# Residue replacements in a minibinder against acetyltransferase YpeA

The target is the bacterial acetyltransferase YpeA.

Target sequence: MNDNFIIEFIVAMPFSITQTTNEETLKACAALMCATDPWITLQRNFEDCLASTQGSFKEIYIATEENKLLGCIILQMAGTFKGYIQSICVAPEARGKGVGTALIKFAEERIFKISPNVFMCVSSFNTGAAKLYEQLGYEKIGELKDFILEGYSEILLRKTIGTLSAFKRKD

Starting binder sequence: MKKISDFKSKEEMAEFAIENAKKIAPNLSLKDAFKFLESLGQYRLKSPEEKKIFSEMVEIAKKLAQ

Structure prediction before any mutation:
């Protein structure tokens, strides 16, 4: 066991997480989102997904391995429910490599600098993602009926490290 | 993949970890990149022994990076 302890696997994950504002990269993120669930089921086309990458106080991060896009995450860093994980998407061919978990943990490090809370939604039909988020410490705090598409709910989740009154910004 | 036995010392392992942290999360300060990696390691590592070795490496890397 000790001789086979692989430290590099933990320290040197095989992909990098970087911020992007590049138009072509944002288009690649939108193409990825609209080709996967839940965006397919929620009827979010390419134009909808591309529009979701725009706006003030958003941060978009991509996971890449040798310039190949493995996944993306969109953070909303302002507003009443800041830091909000608006979207997270992992390419089908990149699944099973821990990309989703790494993007979420990265987002938590960013968000907890400015807020004691991380919020996100998960579509009610996306039970696999909901199970992962529960394992990562996210708690269901509400249901948004007919939020994106009539007939479909979004489950509002939160992870917290304390109260607003006790929180001190670290940015 | 690197193993513990591939390094001459914990210090050499920590130097590798510093360069890797800069590569995998370049938009974070080195301090914050190690917080991210610590959080990921605590989630992924399965044994107390693995977690202890990882934490010791991170502490050495923090000292080397100051």
């Amino acid at each position: 066991m000790n001789d086979n302890f692989i430290i590099e696997f933990i320290v040197a994950m095989p992909f990098s997480i970087t911020q992007t504002t590049n138009e072509e990269t944002l288009k690649a993120c939108a193409a990825l989102m609209c080709a996967t669930d839940p965006w397919i089921t929620l009827q979010r086309n390419f134009e909808d997904c591309l529009a979701s990458t725009q706006g003030s106080f958003k941060e978009i991060y991509i996971a890449t391995e040798e310039n190949k896009l493995l996944g993306c995450i969109i953070l909303q860093m302002a507003g009443t429910f800041k830091g909000y994980i608006q979207s997270i998407c992992v390419a089908p061919e990149a699944r099973g490599k821990g990309v989703g978990t790494a993007l979420i943990k990265f987002a938590e490090e960013r968000i907890f600098k400015i807020s004691p809370n991380v919020f996100m939604c998960v579509s009610s039909f996306n039970t696999g993602a909901a199970k992962l988020y529960e394992q990562l410490g996210y708690e269901k705090i509400g249901e948004l009926k007919d939020f994106i598409l009539e007939g479909y709910s979004e489950i509002l989740l939160r992870k917290t490290i304390g109260t607003l009154s006790a929180f001190k910004r670290k940015d | 993949m690197k193993k513990i036995s591939d390094f001459k010392s914990k210090e050499e392992m920590a130097e590798f970890a510093i360069e890797n942290a800069k590569k995998i999360a370049p938009n974070l300060s080195l301090k914050d990149a190690f917080k991210f990696l610590e959080s990921l390691g605590q989630y992924r590592l399965k044994s107390p022994e693995e977690k202890k070795i990882f934490s010791e490496m991170v502490e050495i890397a923090k000292k080397l990076a100051q």

All structures and effects come from comparing computationally predicted complexes, and none is measured.

## I4M + F16Y + L45N

Binder I4 and F16 make no lasting target contact, while loop residue L45 rests against target F9. Following I4M + F16Y + L45N, the predicted complex is about equally stable, and the starting design remains the parent sequence.

M4 touches target M1 and F5, forming a backbone hydrogen bond with the latter. Y16 reaches target I7 and V11, and N45 stays against F9. Losses may offset these gains: binder K2 gives up its backbone hydrogen bond with target E8, and binder M57 leaves target V11.

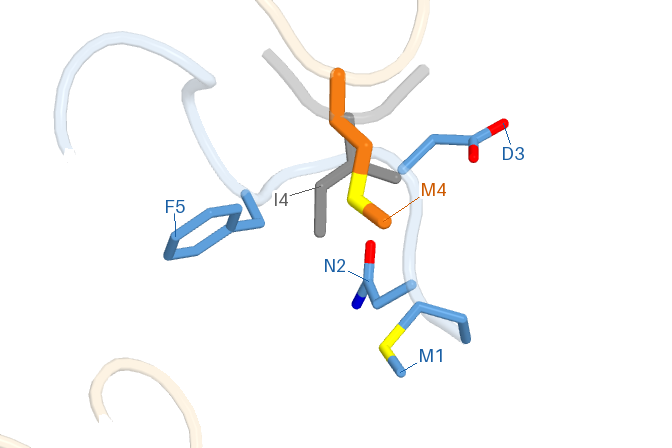
I4M beside target M1, N2, D3 and F5, with the old side chain gray, the new one orange and target residues blue. These views use one predicted model apiece and draw its polar contacts as dashes; the text follows the consensus of the predictions, so the two can differ.

## A17R + F54D

Binder A17 in helix 1 grazes target V11, and F54 in helix 3 lies against target I10 and V11. With A17R + F54D, the predicted outcome for binding is a steep decline. No reliable pose emerges. Both replacements bring charge to a nonpolar patch, so either could be responsible.

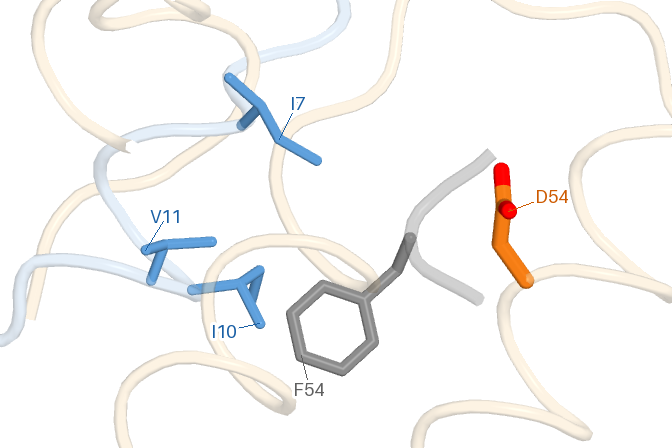
F54D overlaid on the parent pose, near target I7, I10 and V11.

## P26I + F36V

Binder loop residue P26 touches target T18, while F36 in helix 2 nestles among target M13, A102, K105, F106 and E109. Computationally, this candidate binds far less favorably than the parent sequence. Its placement is uncertain. Valine may underfill the ring's space, although losing proline could also loosen the loop.

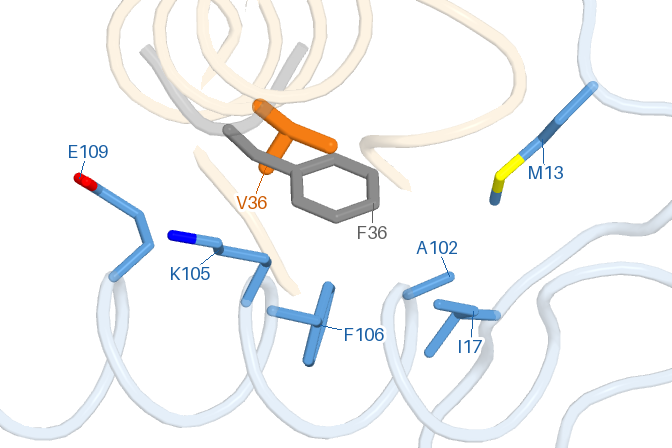
F36V overlaid on the parent pose, near target M13, A102, K105 and F106.

## F36D

Here only binder F36, which contacts target M13 and the helix bearing F106, is replaced. The binder with F36D is predicted to underperform the parent sequence by a wide margin. It finds no convincing pose, probably because aspartate removes aromatic packing and puts negative charge near target E109.

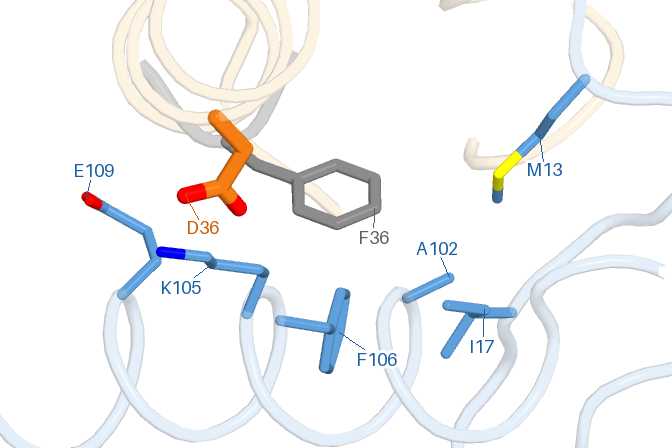
F36D overlaid on the parent pose, near target M13, F106 and E109.

## L28G

Binder loop residue L28 leans on target F106 and R110. Following L28G, the modelled complex is much less stable. Its geometry is unresolved. Glycine likely costs both hydrophobic contact and loop rigidity.

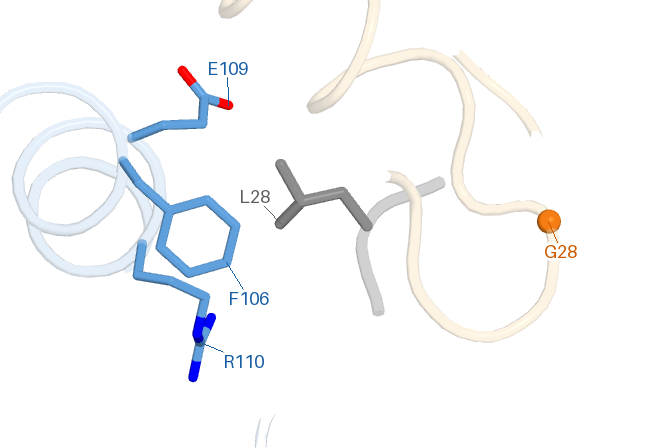
L28G overlaid on the parent pose, near target F106, E109 and R110.

## S5N + K35V + R44N

Binder S5 has no steady partner, K35 forms a salt bridge with target E109, and R44 hydrogen-bonds to the backbone of target G98. With all three replaced, the expected outcome for binding is a large decline. No dependable pose results. Losing the salt bridge or placing valine in a helix may contribute, but the effects cannot be separated.

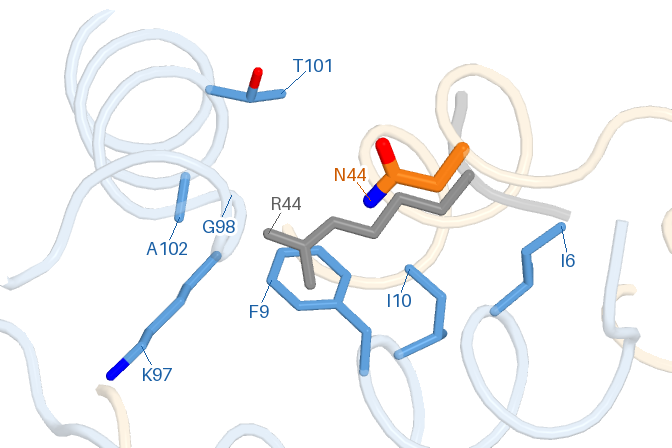
R44N with target F9, K97, G98 and T101.

## F36R

Binder F36 sets its ring against target M13, A102 and F106, alongside K105 and E109. Computationally, the binder carrying F36R binds far less favorably than the parent sequence. It cannot be placed reliably. Although arginine could in principle pair with target E109, this site appears to need a nonpolar ring.

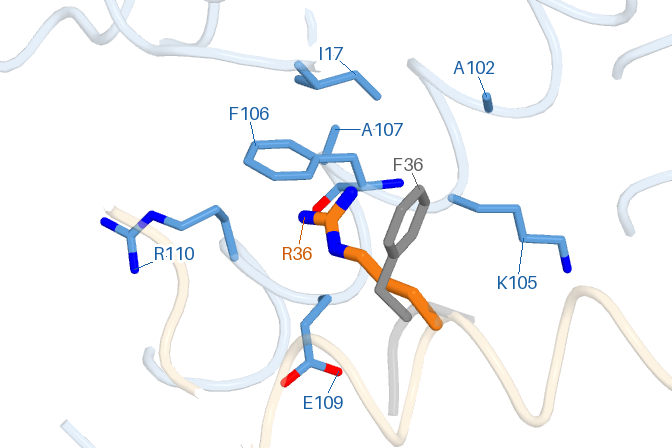
F36R overlaid on the parent pose, near target K105, F106, E109 and R110.

## P26F + Y43W

Binder P26 meets target T18, and Y43 in helix 2 meets target T101, K105 and L136. The binder with P26F + Y43W falls far short of the parent sequence in predicted binding. The pose is uncertain. Either larger ring might crowd the interface, or the loop may depend on proline.

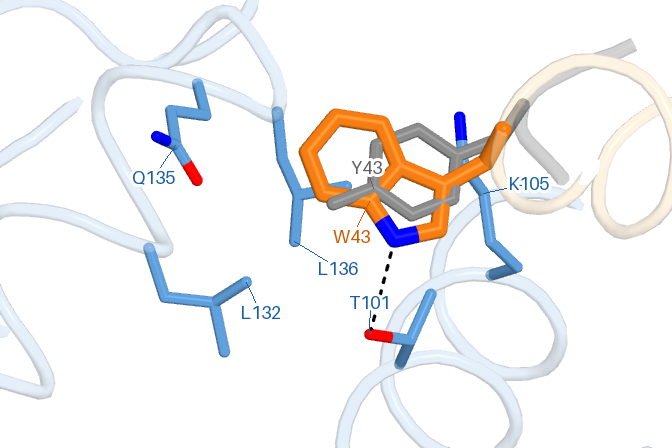
Y43W with target T101, K105, L132, Q135 and L136.

## K2Y + K3W + K35N

Binder K2 shares a backbone hydrogen bond with target E8, K3 brushes target N4 and I7, and K35 pairs with target E109. Following K2Y + K3W + K35N, the predicted complex is less stable. No clear pose emerges. The lost salt bridge is again a possible cause, as is aromatic bulk at the binder's N-terminus.

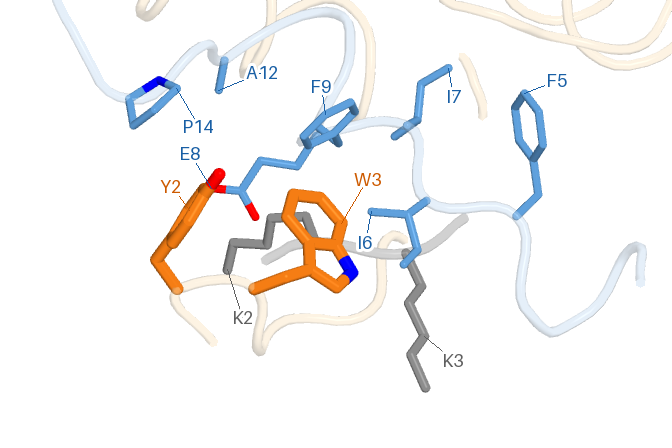
K2Y and K3W overlaid on the parent pose, near target I7, E8 and F9.

## I24Y + L28M + F54Y

Binder I24 in helix 1 touches target M13 and pairs its backbone with target I17. L28 contacts target F106 and R110, and F54 contacts target I10 and V11. With these replacements, the computed outcome for binding is a sharp decline. New contacts cannot be assigned, but either tyrosine may add unwelcome bulk and polarity at a nonpolar site.

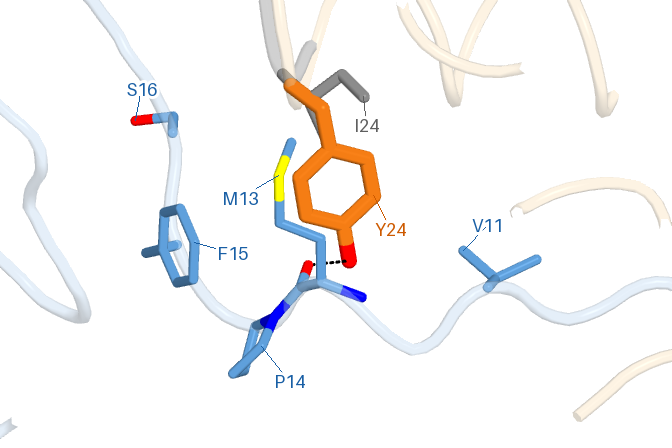
I24Y with target V11, M13, P14, F15 and S16.

## F36N + L40Y + R44L

Along binder helix 2, F36 occupies the site around target F106, L40 touches target A102, and R44 bonds to the backbone of target G98. Computationally, this candidate binds much less favorably than the parent sequence. It lacks a trustworthy pose. Given the single replacements at F36, losing that ring could be explanation enough.

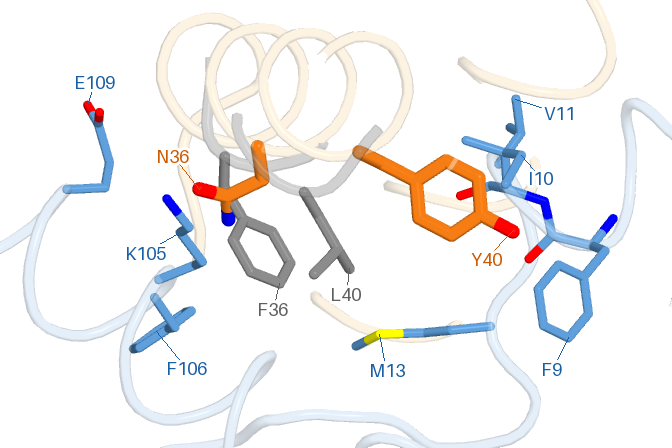
F36N and L40Y overlaid on the parent pose, near target F9, M13, K105 and F106.

## I24L + Y43A + R44L

Binder I24 contacts target M13 and I17, Y43 lies against target T101, K105 and L136, and R44 bonds to target G98. The binder with I24L + Y43A + R44L is predicted to outbind the parent sequence and takes its place.

L24 keeps the backbone bond with target I17 and now touches F15. A43 retains only target K105, while L44 trades its predecessor's hydrogen bond for packing against target F9 and T101. Binder F36 gains target I17 and binder F54 gains target F9, although some contacts disappear, including the bond between binder K2 and target E8. A closer nonpolar fit is a plausible reason, but no single replacement can take the credit.

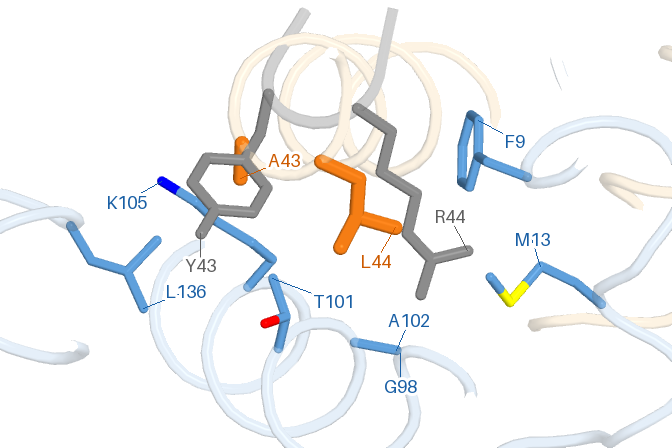
R44L and Y43A with target F9, G98, T101, K105 and L136.

## K3N + I53E + F54V

In the new parent sequence, K3 has no persistent contact, I53 touches target F5, and F54 covers target F9 and I10. Following K3N + I53E + F54V, the modelled complex is far less stable. Its arrangement is uncertain. Added charge and a smaller side chain probably erode the hydrophobic face of binder helix 3.

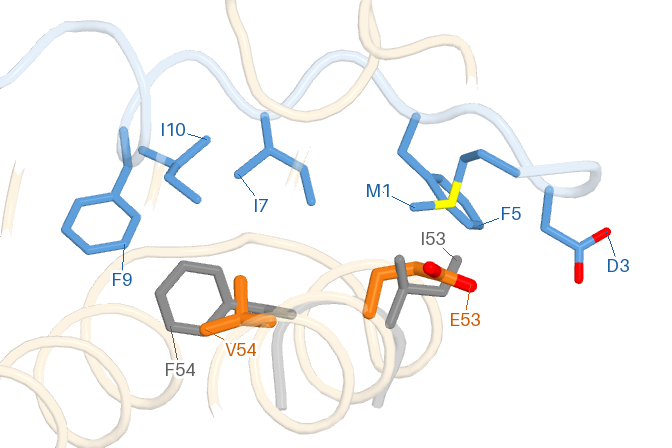
F54V and I53E overlaid on the parent pose, near target F5, I7, F9 and I10.

## K10R + F36D

Binder K10 in helix 1 has no regular target partner, whereas F36 contacts target I17, A102, K105 and F106. With K10R + F36D, the predicted outcome for binding is a large decline. No credible pose is found. Aspartate is the likely cause, since it had a similar effect alone.

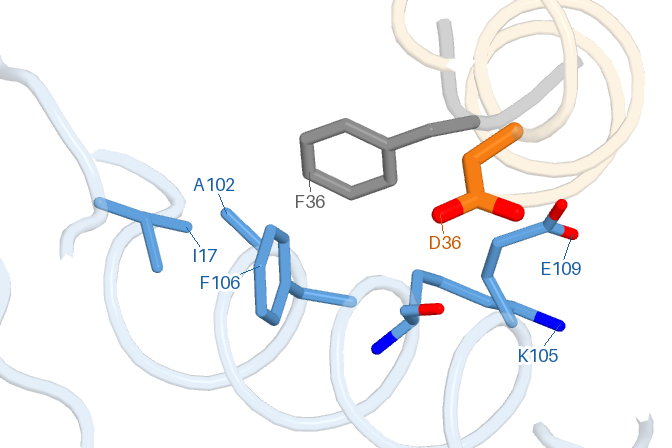
F36D overlaid on the parent pose, near target I17, A102, K105 and F106.

## I60N

Binder I60 in helix 3 makes no sustained contact with the target. Computationally, the binder carrying I60N binds more favorably than the parent sequence, and the replacement is carried forward. N60 has no steady contact either, but binder I4 and F7 now reach target D3 and I7, respectively. The effect seems indirect, and contacts at position 60 do not explain it.

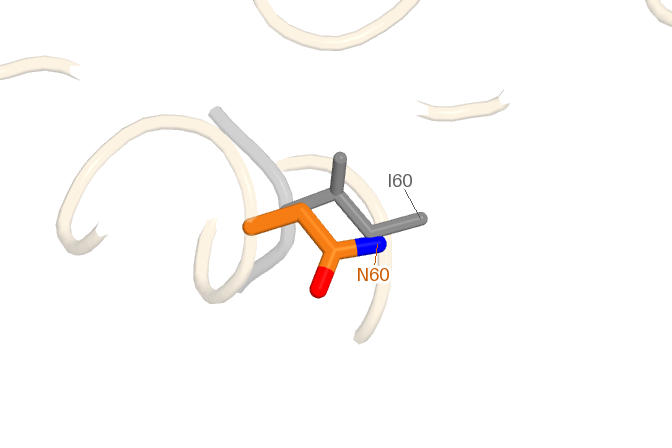
I60N, with no target residue close enough to be drawn.

## L37Y + E38S

Neither L37 nor E38, both in binder helix 2, consistently touches the target. The binder with L37Y + E38S is predicted to outbind the parent sequence, and both replacements are kept.

Y37 lies against target V11 and hydrogen-bonds to its backbone, while S38 remains without a partner. The pose shifts: binder M1, K3 and F16 gain target F9, E8 and A12, respectively, while the recent I4 and F7 contacts vanish and binder N20 leaves target I10. Tyrosine's reach and hydroxyl group may anchor this target loop, although a contribution from S38 cannot be excluded.

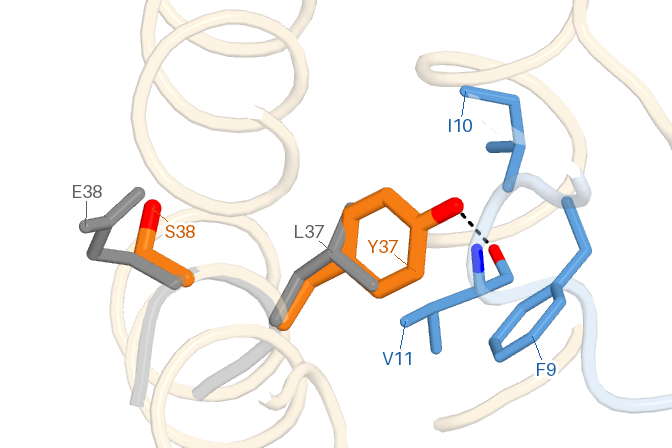
L37Y and E38S with target F9, I10 and V11.

## I24L + L37Y + E38S + Y43A + R44L + I60N

The best design combines these replacements. Its interface is modelled with confidence, and its predicted binding is far better than that of the starting design.

Final binder sequence: MKKISDFKSKEEMAEFAIENAKKLAPNLSLKDAFKFYSSLGQALLKSPEEKKIFSEMVENAKKLAQ

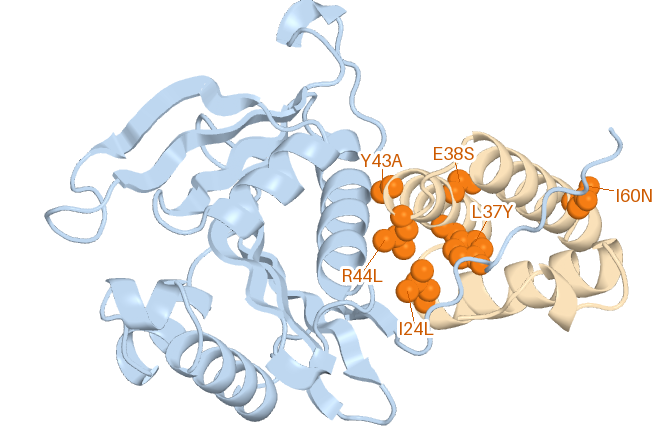
The whole final complex, with the target pale blue, the binder pale orange and side chains that differ from the start as orange spheres.

The predictions favor a largely nonpolar binder face spanning the target's I7 to T18 stretch and its T101 to K113 helix. The clearest requirements are phenylalanine at binder position 36, against target I17, A102, K105 and F106, and a hydrophobic side chain such as leucine at 28, beside target F106.

Evidence from combined replacements is less direct. It favors leucines at binder positions 24 and 44, a small residue at 43, and a tyrosine at 37 that bonds to the backbone of target V11. It also supports keeping binder P26, F54 and the salt bridge from K35 to target E109. Away from the interface, asparagine is preferred to isoleucine at binder position 60.

The predictions argue against charge at binder position 36 and glycine at 28 and, more tentatively, against smaller or more polar side chains in place of F36 or F54.